The target is a GGDEF domain-containing protein from Chloroflexota. Its site consists mostly of strands and adjoining loops, where phenylalanines lie near several arginines, and the binder is a nanobody. All structures and binding effects described here are predicted by computation, not measured.

Target sequence: MKPGDFLFSRRMRQNHALEHATVTILSRMVPDLRVSARATTDGFLMFGSDVDLALLRRAAEEALQRLQAGEAELAIHPNCGTNLAVGISLVTIGTMLGFASSRTRTRVTSTVLSSVAGLLAARPLGELVQKYVTTLPDLRGVRLTEIRRRKIFGFQVIEVRTAQE

Starting nanobody: QVQLVESGGGLVQAGGSLRLSCAASGYTSGIDLMGWFRQAPGKEREGVAAMDVESGFPLYADSVKGRFTISRDKGKNTVYLQMDSLKPEDTATYYCAALFIIGGYDEEVQWGQGTQVTVSS

The two are predicted to dock like this:
């Protein structure tokens, strides 16, 4: 995560929501889709896929339309790094709280219970962080402008660009 | 800034193996991709393998798929390139690189010093 990523712009959060929704829809169209994606202030990048650009455009247009129609749940992705980061943090905190016990027998039991609690809370809290911090499903006025192949870091990637009107 | 320290280069016969290491230190929290480039004499620098730091997703150049493996150390900001079945055409200076994506069009790359890999026939 880059410096200042905790100060997410509206454009970044909107593009992140679109990226999640697009990958979700595309994965239903492409068997065994293996991609990595990253939102930017201008849209999102997709790594590791040789997907037909026309198919990707269809998925992105469907994603945009469905988010604009109020299907906000498409902005939340179970494999988003936000969920992993929240999960790691909660388990770490649970482990530390468990070790804070003054008794050895209680310490072991408290560590197990706190860590299990952290693990169980990771998904719902991560999804809340996605909902309120890292994504913004309000894409009113957003349109797709360009989808093209581009070379970044020596590798072919797909760039999806958006604009706010 | 980020500092990249490479190791593991050397001379090896065709068919052999080497493992390159790149340790990142300093301000590492903004790195989007870490990976390896190479440059042979008279040729342009080309990407070899890269890894998405967030997800661990690997990328490979077609010329090295199935022979090279990129991996990382979960406890450190260290990325490894395992190079198997080396060929003379793999001879090059290998550079560790860290990519920072700034906006949709802008990117910034930090480079290591480079390590020589020479594959003899």
């Amino acid at each position: 995560m880059k410096p200042g990523d905790f100060l997410f712009s509206r454009r970044m959060r909107q593009n992140h929501a679109l990226e999640h929704a697009t990958v979700t829809i595309l994965s239903r169209m492409v068997p065994d889709l293996r991609v990595s994606a990253r939102a930017t202030t201008d849209g999102f990048l997709m790594f590791g896929s040789d997907v037909d650009l026309a198919l990707l455009r269809r998925a992105a247009e469907e994603a945009l339309q469905r988010l604009q129609a109020g299907e906000a749940e498409l902005a939340i992705h179970p494999n988003c790094g936000t969920n992993l980061a929240v999960g790691i943090s909660l388990v770490t905190i649970g482990t530390m709280l468990g070790f804070a016990s003054s008794r050895t027998r209680t310490r072991v039991t408290s560590t197990v219970l706190s860590s299990v609690a952290g693990l169980l809370a990771a998904r719902p809290l991560g999804e809340l962080v996605q909902k309120y911090v890292t994504t913004l499903p309000d894409l009113r006025g957003v349109r797709l402008t360009e989808i093209r192949r581009r070379k970044i870091f020596g590798f072919q990637v797909i760039e999806v660009r958006t604009a706010q009107e | 800034q980020v500092q990249l320290v490479e190791s593991g280069g050397g001379l090896v016969q065709a068919g052999g193996s080497l493992r390159l290491s790149c340790a990142a230190s300093g301000y590492t929290s903004g790195i989007d991709l870490m990976g390896w480039f190479r440059q042979a004499p008279g040729k342009e620098r080309e990407g070899v393998a890269a890894m998405d730091v967030e997800s661990g997703f690997p990328l490979y150049a077609d010329s090295v798929k199935g022979r090279f493996t990129i991996s990382r150390d979960k406890g450190k900001n260290t990325v490894y390139l395992q190079m198997d079945s080396l060929k003379p055409e793999d001879t090059a200076t290998y550079y560790c690189a860290a990519l920072f994506i700034i906006g949709g069009y802008d990117e910034e790359v930090q480079w290591g010093q480079g390590t020589q890999v020479t594959v003899s026939s």

Numbering is sequential along each chain and follows no antibody scheme. The starting design, which is the first running best, meets the target with its three binding loops (CDR1, CDR2 and CDR3) and framework residue F37.

## Mutant 1: F57S

Problem: What happens when F57S replaces an aromatic ring in CDR2 with a small polar side chain?

Solution: Computed binding goes down sharply. The binder's F57 rests against target R34, V35, S36 and G48, whereas the serine cannot be placed reliably. The ring probably supplies packing that serine is too small to replace.

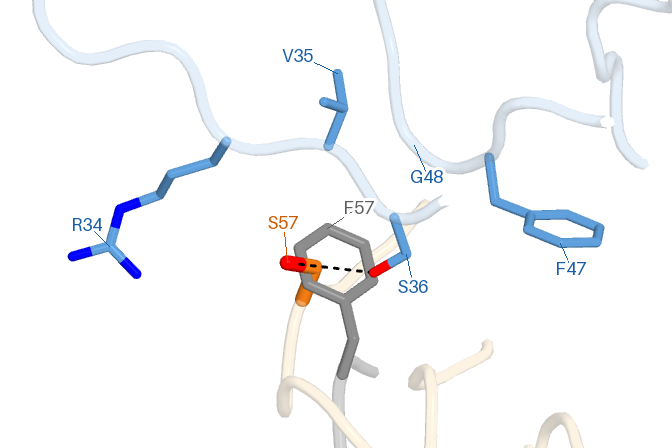
F57S is shown with the old side chain gray, the new one orange, and target R34, V35, S36, F47 and G48 blue. Here and below, any dashes link polar atoms that lie close in one sampled model; only those that persist from model to model count as bonds in the text.

## Mutant 2: L99M

Problem: How does L99M, which puts a more flexible hydrophobic residue in CDR3, fare?

Solution: Predicted binding is essentially unchanged, so leucine stays. Either side chain lies against target F153, while nearby contacts are both gained and lost. The two residues appear to cover this ring about equally well.

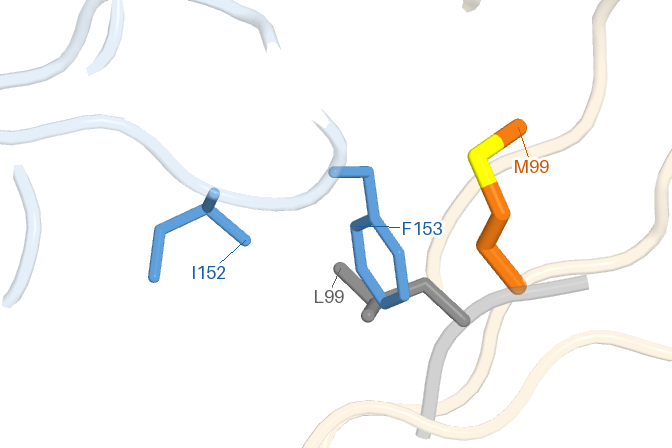
L99M is shown beside target I152 and F153.

## Mutant 3: G104L

Problem: What does G104L do by giving a CDR3 glycine a branched side chain?

Solution: The mutant is a better predicted binder and becomes the running best. Glycine only grazes target T40, T41 and D42. Leucine packs against target D42, F44, L45, E159 and R161 and makes a backbone hydrogen bond to R150. Binder L99 and E107 also gain contact with target I152, and binder I101 with target F47. Leucine likely fills unused space and helps seat the loop.

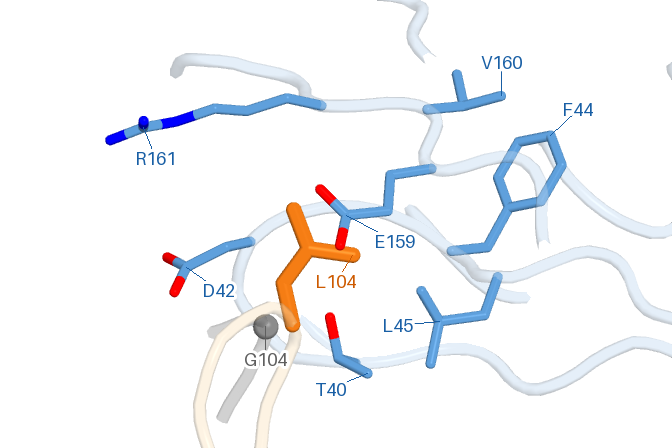
G104L is shown among target D42, F44, L45, E159 and R161.

## Mutant 4: L59W

Problem: With G104L carried forward, what comes of enlarging a CDR2 residue through L59W?

Solution: Predicted affinity decreases greatly. Tryptophan keeps leucine's contacts with target F47 and F155 and adds G48, but binder Y105 loses its hydrogen bond and packing with target R148. The bulky ring may shift how the nanobody sits.

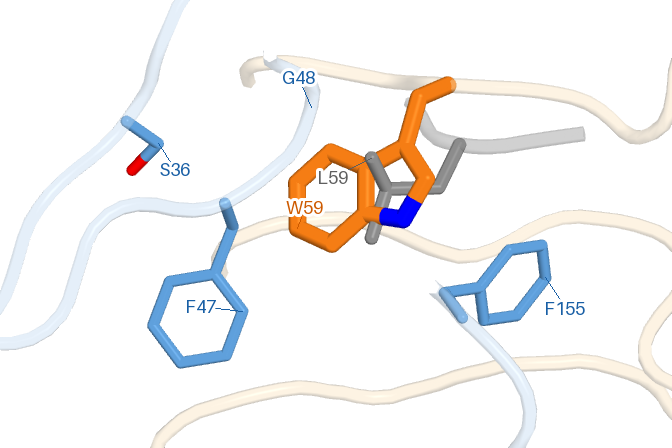
L59W is shown with target S36, F47, G48 and F155.

## Mutant 5: D52Y

Problem: What follows when D52Y trades a CDR2 charge for an aromatic ring?

Solution: Predicted binding is reduced. Aspartate forms a hydrogen bond to target S36 and a salt bridge with R38. Tyrosine packs against both and hydrogen-bonds to the backbone of target A37, while binder Y105 loses its hold on target R148. The new contacts apparently cannot make up for these losses, notably that of the charge pair.

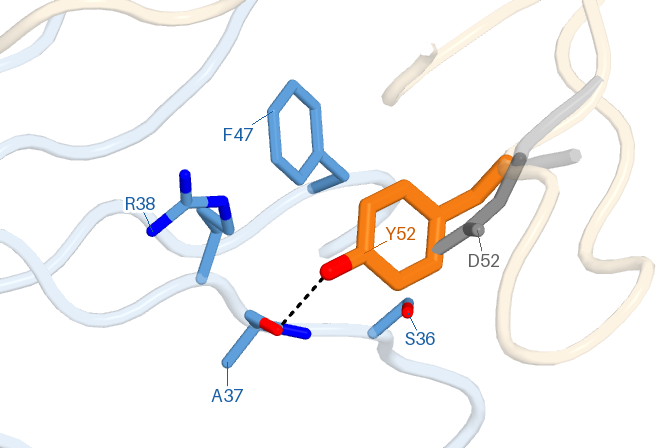
D52Y is shown with target S36, A37, R38 and F47.

## Mutant 6: A50P

Problem: How does the design respond to a proline in CDR2, through A50P?

Solution: It is a poorer predicted binder. Alanine touches target F153 and F155, but proline reaches only F155. Binder L33 also loses target F153, although binder G47 and W111 gain contacts with it. Proline's rigid backbone may disturb the fit around this target loop.

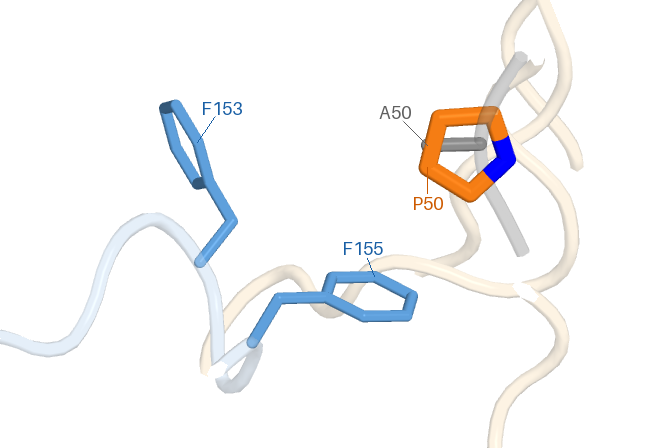
A50P is shown beside target F153 and F155.

## Mutant 7: I101L

Problem: Does moving a side-chain branch in CDR3, with I101L, make a difference?

Solution: Yes, computed binding goes down. Isoleucine spans target R38, L45 and F47, while leucine keeps only L45. Binder L99 loses target I152, and binder L104 loses target F44. Since the two isomers are similarly hydrophobic, shape is the likely cause.

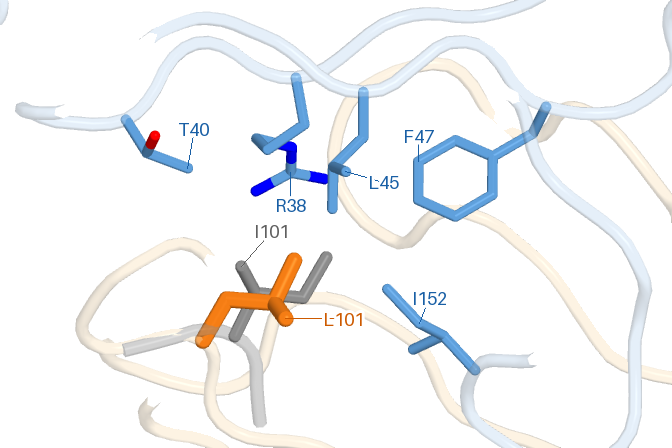
I101L is shown with target R38, T40, L45, F47 and I152.

## Mutant 8: E54D

Problem: What is the effect of shortening an acidic CDR2 side chain with E54D?

Solution: Predicted affinity stays about level, and glutamate is kept. It only brushes target R38, G81 and L84, whereas aspartate forms a salt bridge with R38. Binder Y105 meanwhile loses its hydrogen bond to target R148. The changes may cancel, or target R38, already paired with binder D32 and D52, may gain little from another acid.

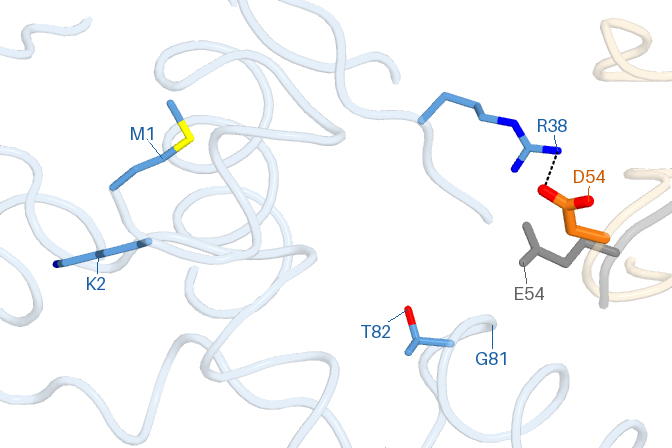
E54D is shown near target K2, R38, G81 and T82.

## Mutant 9: D32T

Problem: What happens when D32T puts a neutral polar residue in CDR1?

Solution: Predicted binding is greatly reduced. Aspartate forms salt bridges with target K2 and R38, plus a backbone hydrogen bond to R38. Threonine merely rests against that arginine, and binder I101 loses target R38 and F47. The negative charge seems to anchor this region and support the packing nearby.

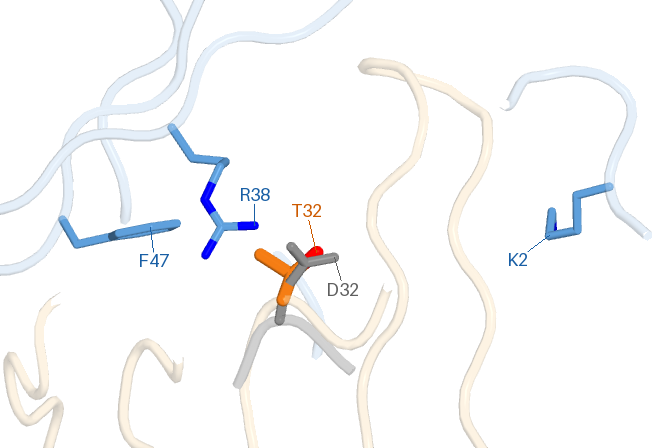
D32T is shown with target K2, R38 and F47.

## Mutant 10: S29T

Problem: What does an added methyl group in CDR1, from S29T, do?

Solution: Computed binding hardly moves, so serine remains. It has only marginal contact with target K2, and threonine finds no lasting partner. The position probably lies too far out for the methyl to matter.

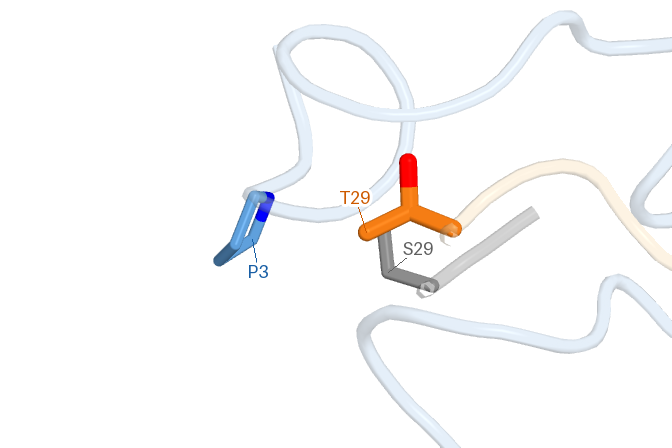
S29T is shown near target P3.

## Mutant 11: G30Q

Problem: How does G30Q, which adds a long polar side chain to CDR1, turn out?

Solution: Predicted binding is about the same, and the mutation is not kept. Glycine skims target K2, while glutamine makes a backbone hydrogen bond to it. A bond so near the target's chain end may be worth little.

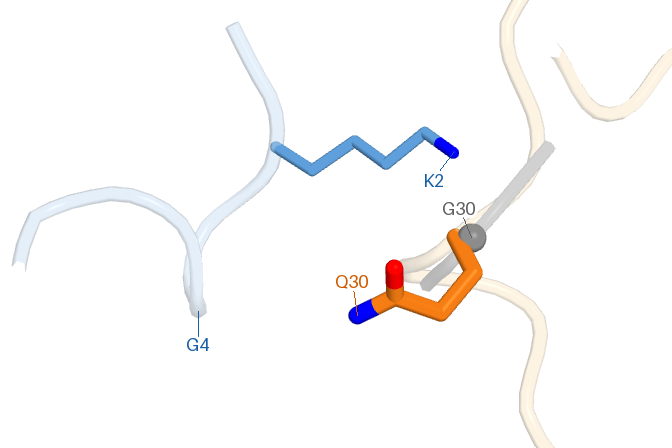
G30Q is shown beside target K2 and G4.

## Mutant 12: S29G

Problem: What if S29G removes a CDR1 side chain altogether?

Solution: Predicted affinity holds roughly steady, leaving the running best as it is. Serine's faint contact with target K2 disappears, and glycine makes no stable one. Together with S29T, this suggests that the side chain contributes little.

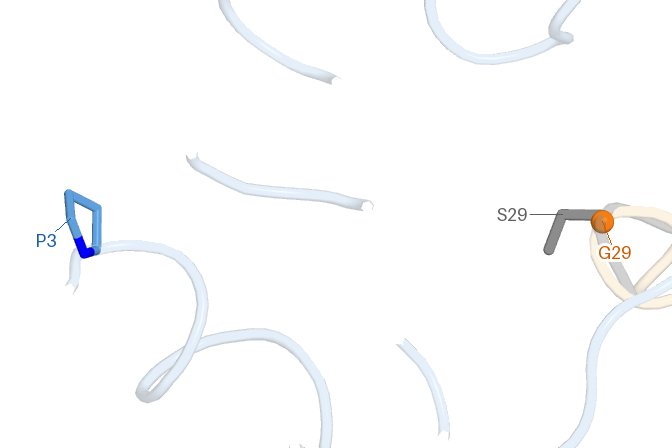
S29G is shown near target P3.

## Mutant 13: Y105D

Problem: What results when Y105D exchanges a CDR3 aromatic ring for a negative charge?

Solution: Computed binding goes up, making this mutant the running best. Tyrosine hydrogen-bonds to target R148 and lies against R148, E159 and R161. Aspartate instead forms salt bridges with both arginines. It also sits close to the like charge of target E159, but the attraction presumably outweighs that repulsion.

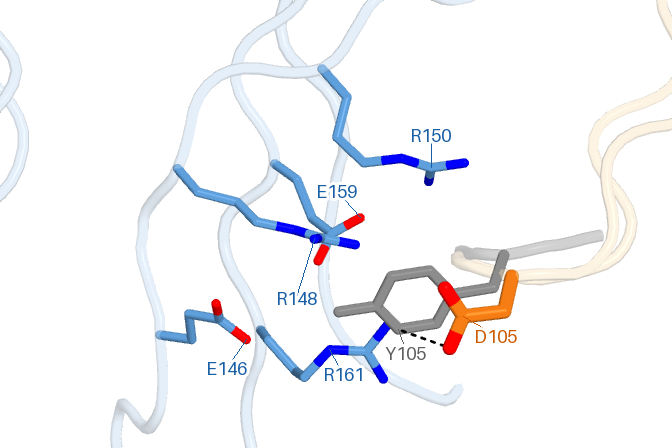
Y105D is shown among target E146, R148, R150, E159 and R161.

## Mutant 14: D32F

Problem: With G104L and Y105D in place, how does an aromatic ring in CDR1, from D32F, fare?

Solution: Predicted affinity decreases. Phenylalanine packs against target R38, L45 and F47 but gives up aspartate's salt bridge and backbone hydrogen bond to R38. Binder I101 also loses that arginine. As with D32T, packing seems a poor substitute for charge here.

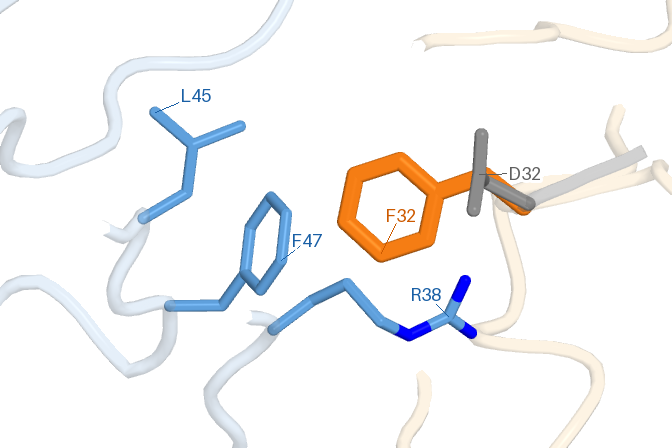
D32F is shown with target R38, L45 and F47.

## Mutant 15: L59W

Problem: What does the CDR2 mutation L59W do now that the running best carries Y105D?

Solution: The mutant is again a far poorer predicted binder. Leucine contacts target F47 and F155, while tryptophan touches S36, F47 and G48 and leaves F155. Binder F57 loses target G48 as well. Large predicted losses in both backgrounds suggest that tryptophan is too bulky for this spot.

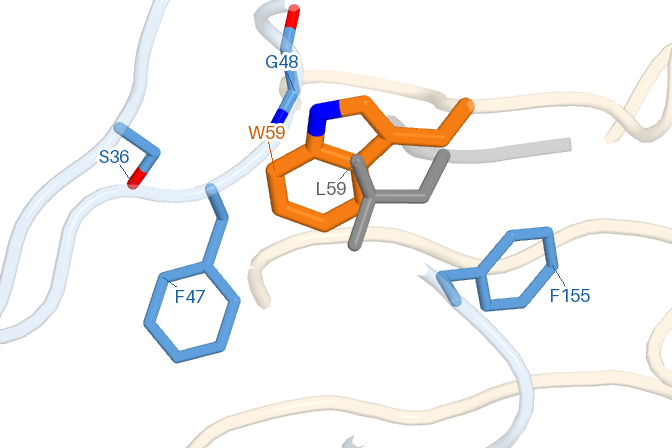
L59W is shown with target S36, F47, G48 and F155.

## The overall design

The overall best carries G104L and Y105D. It is a far better predicted binder than the start, and its interface is modelled with confidence.

Final sequence: QVQLVESGGGLVQAGGSLRLSCAASGYTSGIDLMGWFRQAPGKEREGVAAMDVESGFPLYADSVKGRFTISRDKGKNTVYLQMDSLKPEDTATYYCAALFIIGLDDEEVQWGQGTQVTVSS

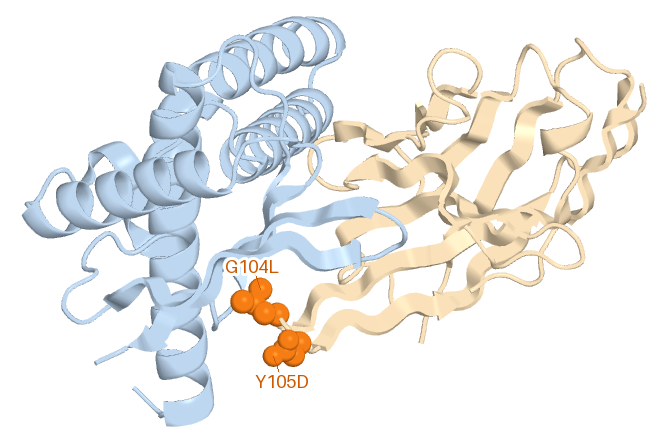
The final complex is shown with the target pale blue, the binder pale orange, and the side chains changed by G104L and Y105D as orange spheres.

The predictions favor a binder that meets the target's arginines with acidic side chains: D32 and D52 for target R38, and D105 for target R148 and R161. Binder E107 likewise pairs with target R150, though no mutant tests it.

They also favor closely fitted hydrophobic residues. These are an aromatic F57 over target R34 to S36, a moderately sized L59 against target F47 and F155, isoleucine at 101 across target R38, L45 and F47, and leucine at 104 beside target L45. Binder L33, F37, A50, A97, L99 and V109 surround target F153, with methionine serving about as well at 99.

The changes tried at binder positions 29, 30 and 54 make little predicted difference. In the binder, the predictions argue against removing the charge at 32 or 52, shrinking F57 to serine, or introducing proline at 50, tryptophan at 59 or leucine at 101.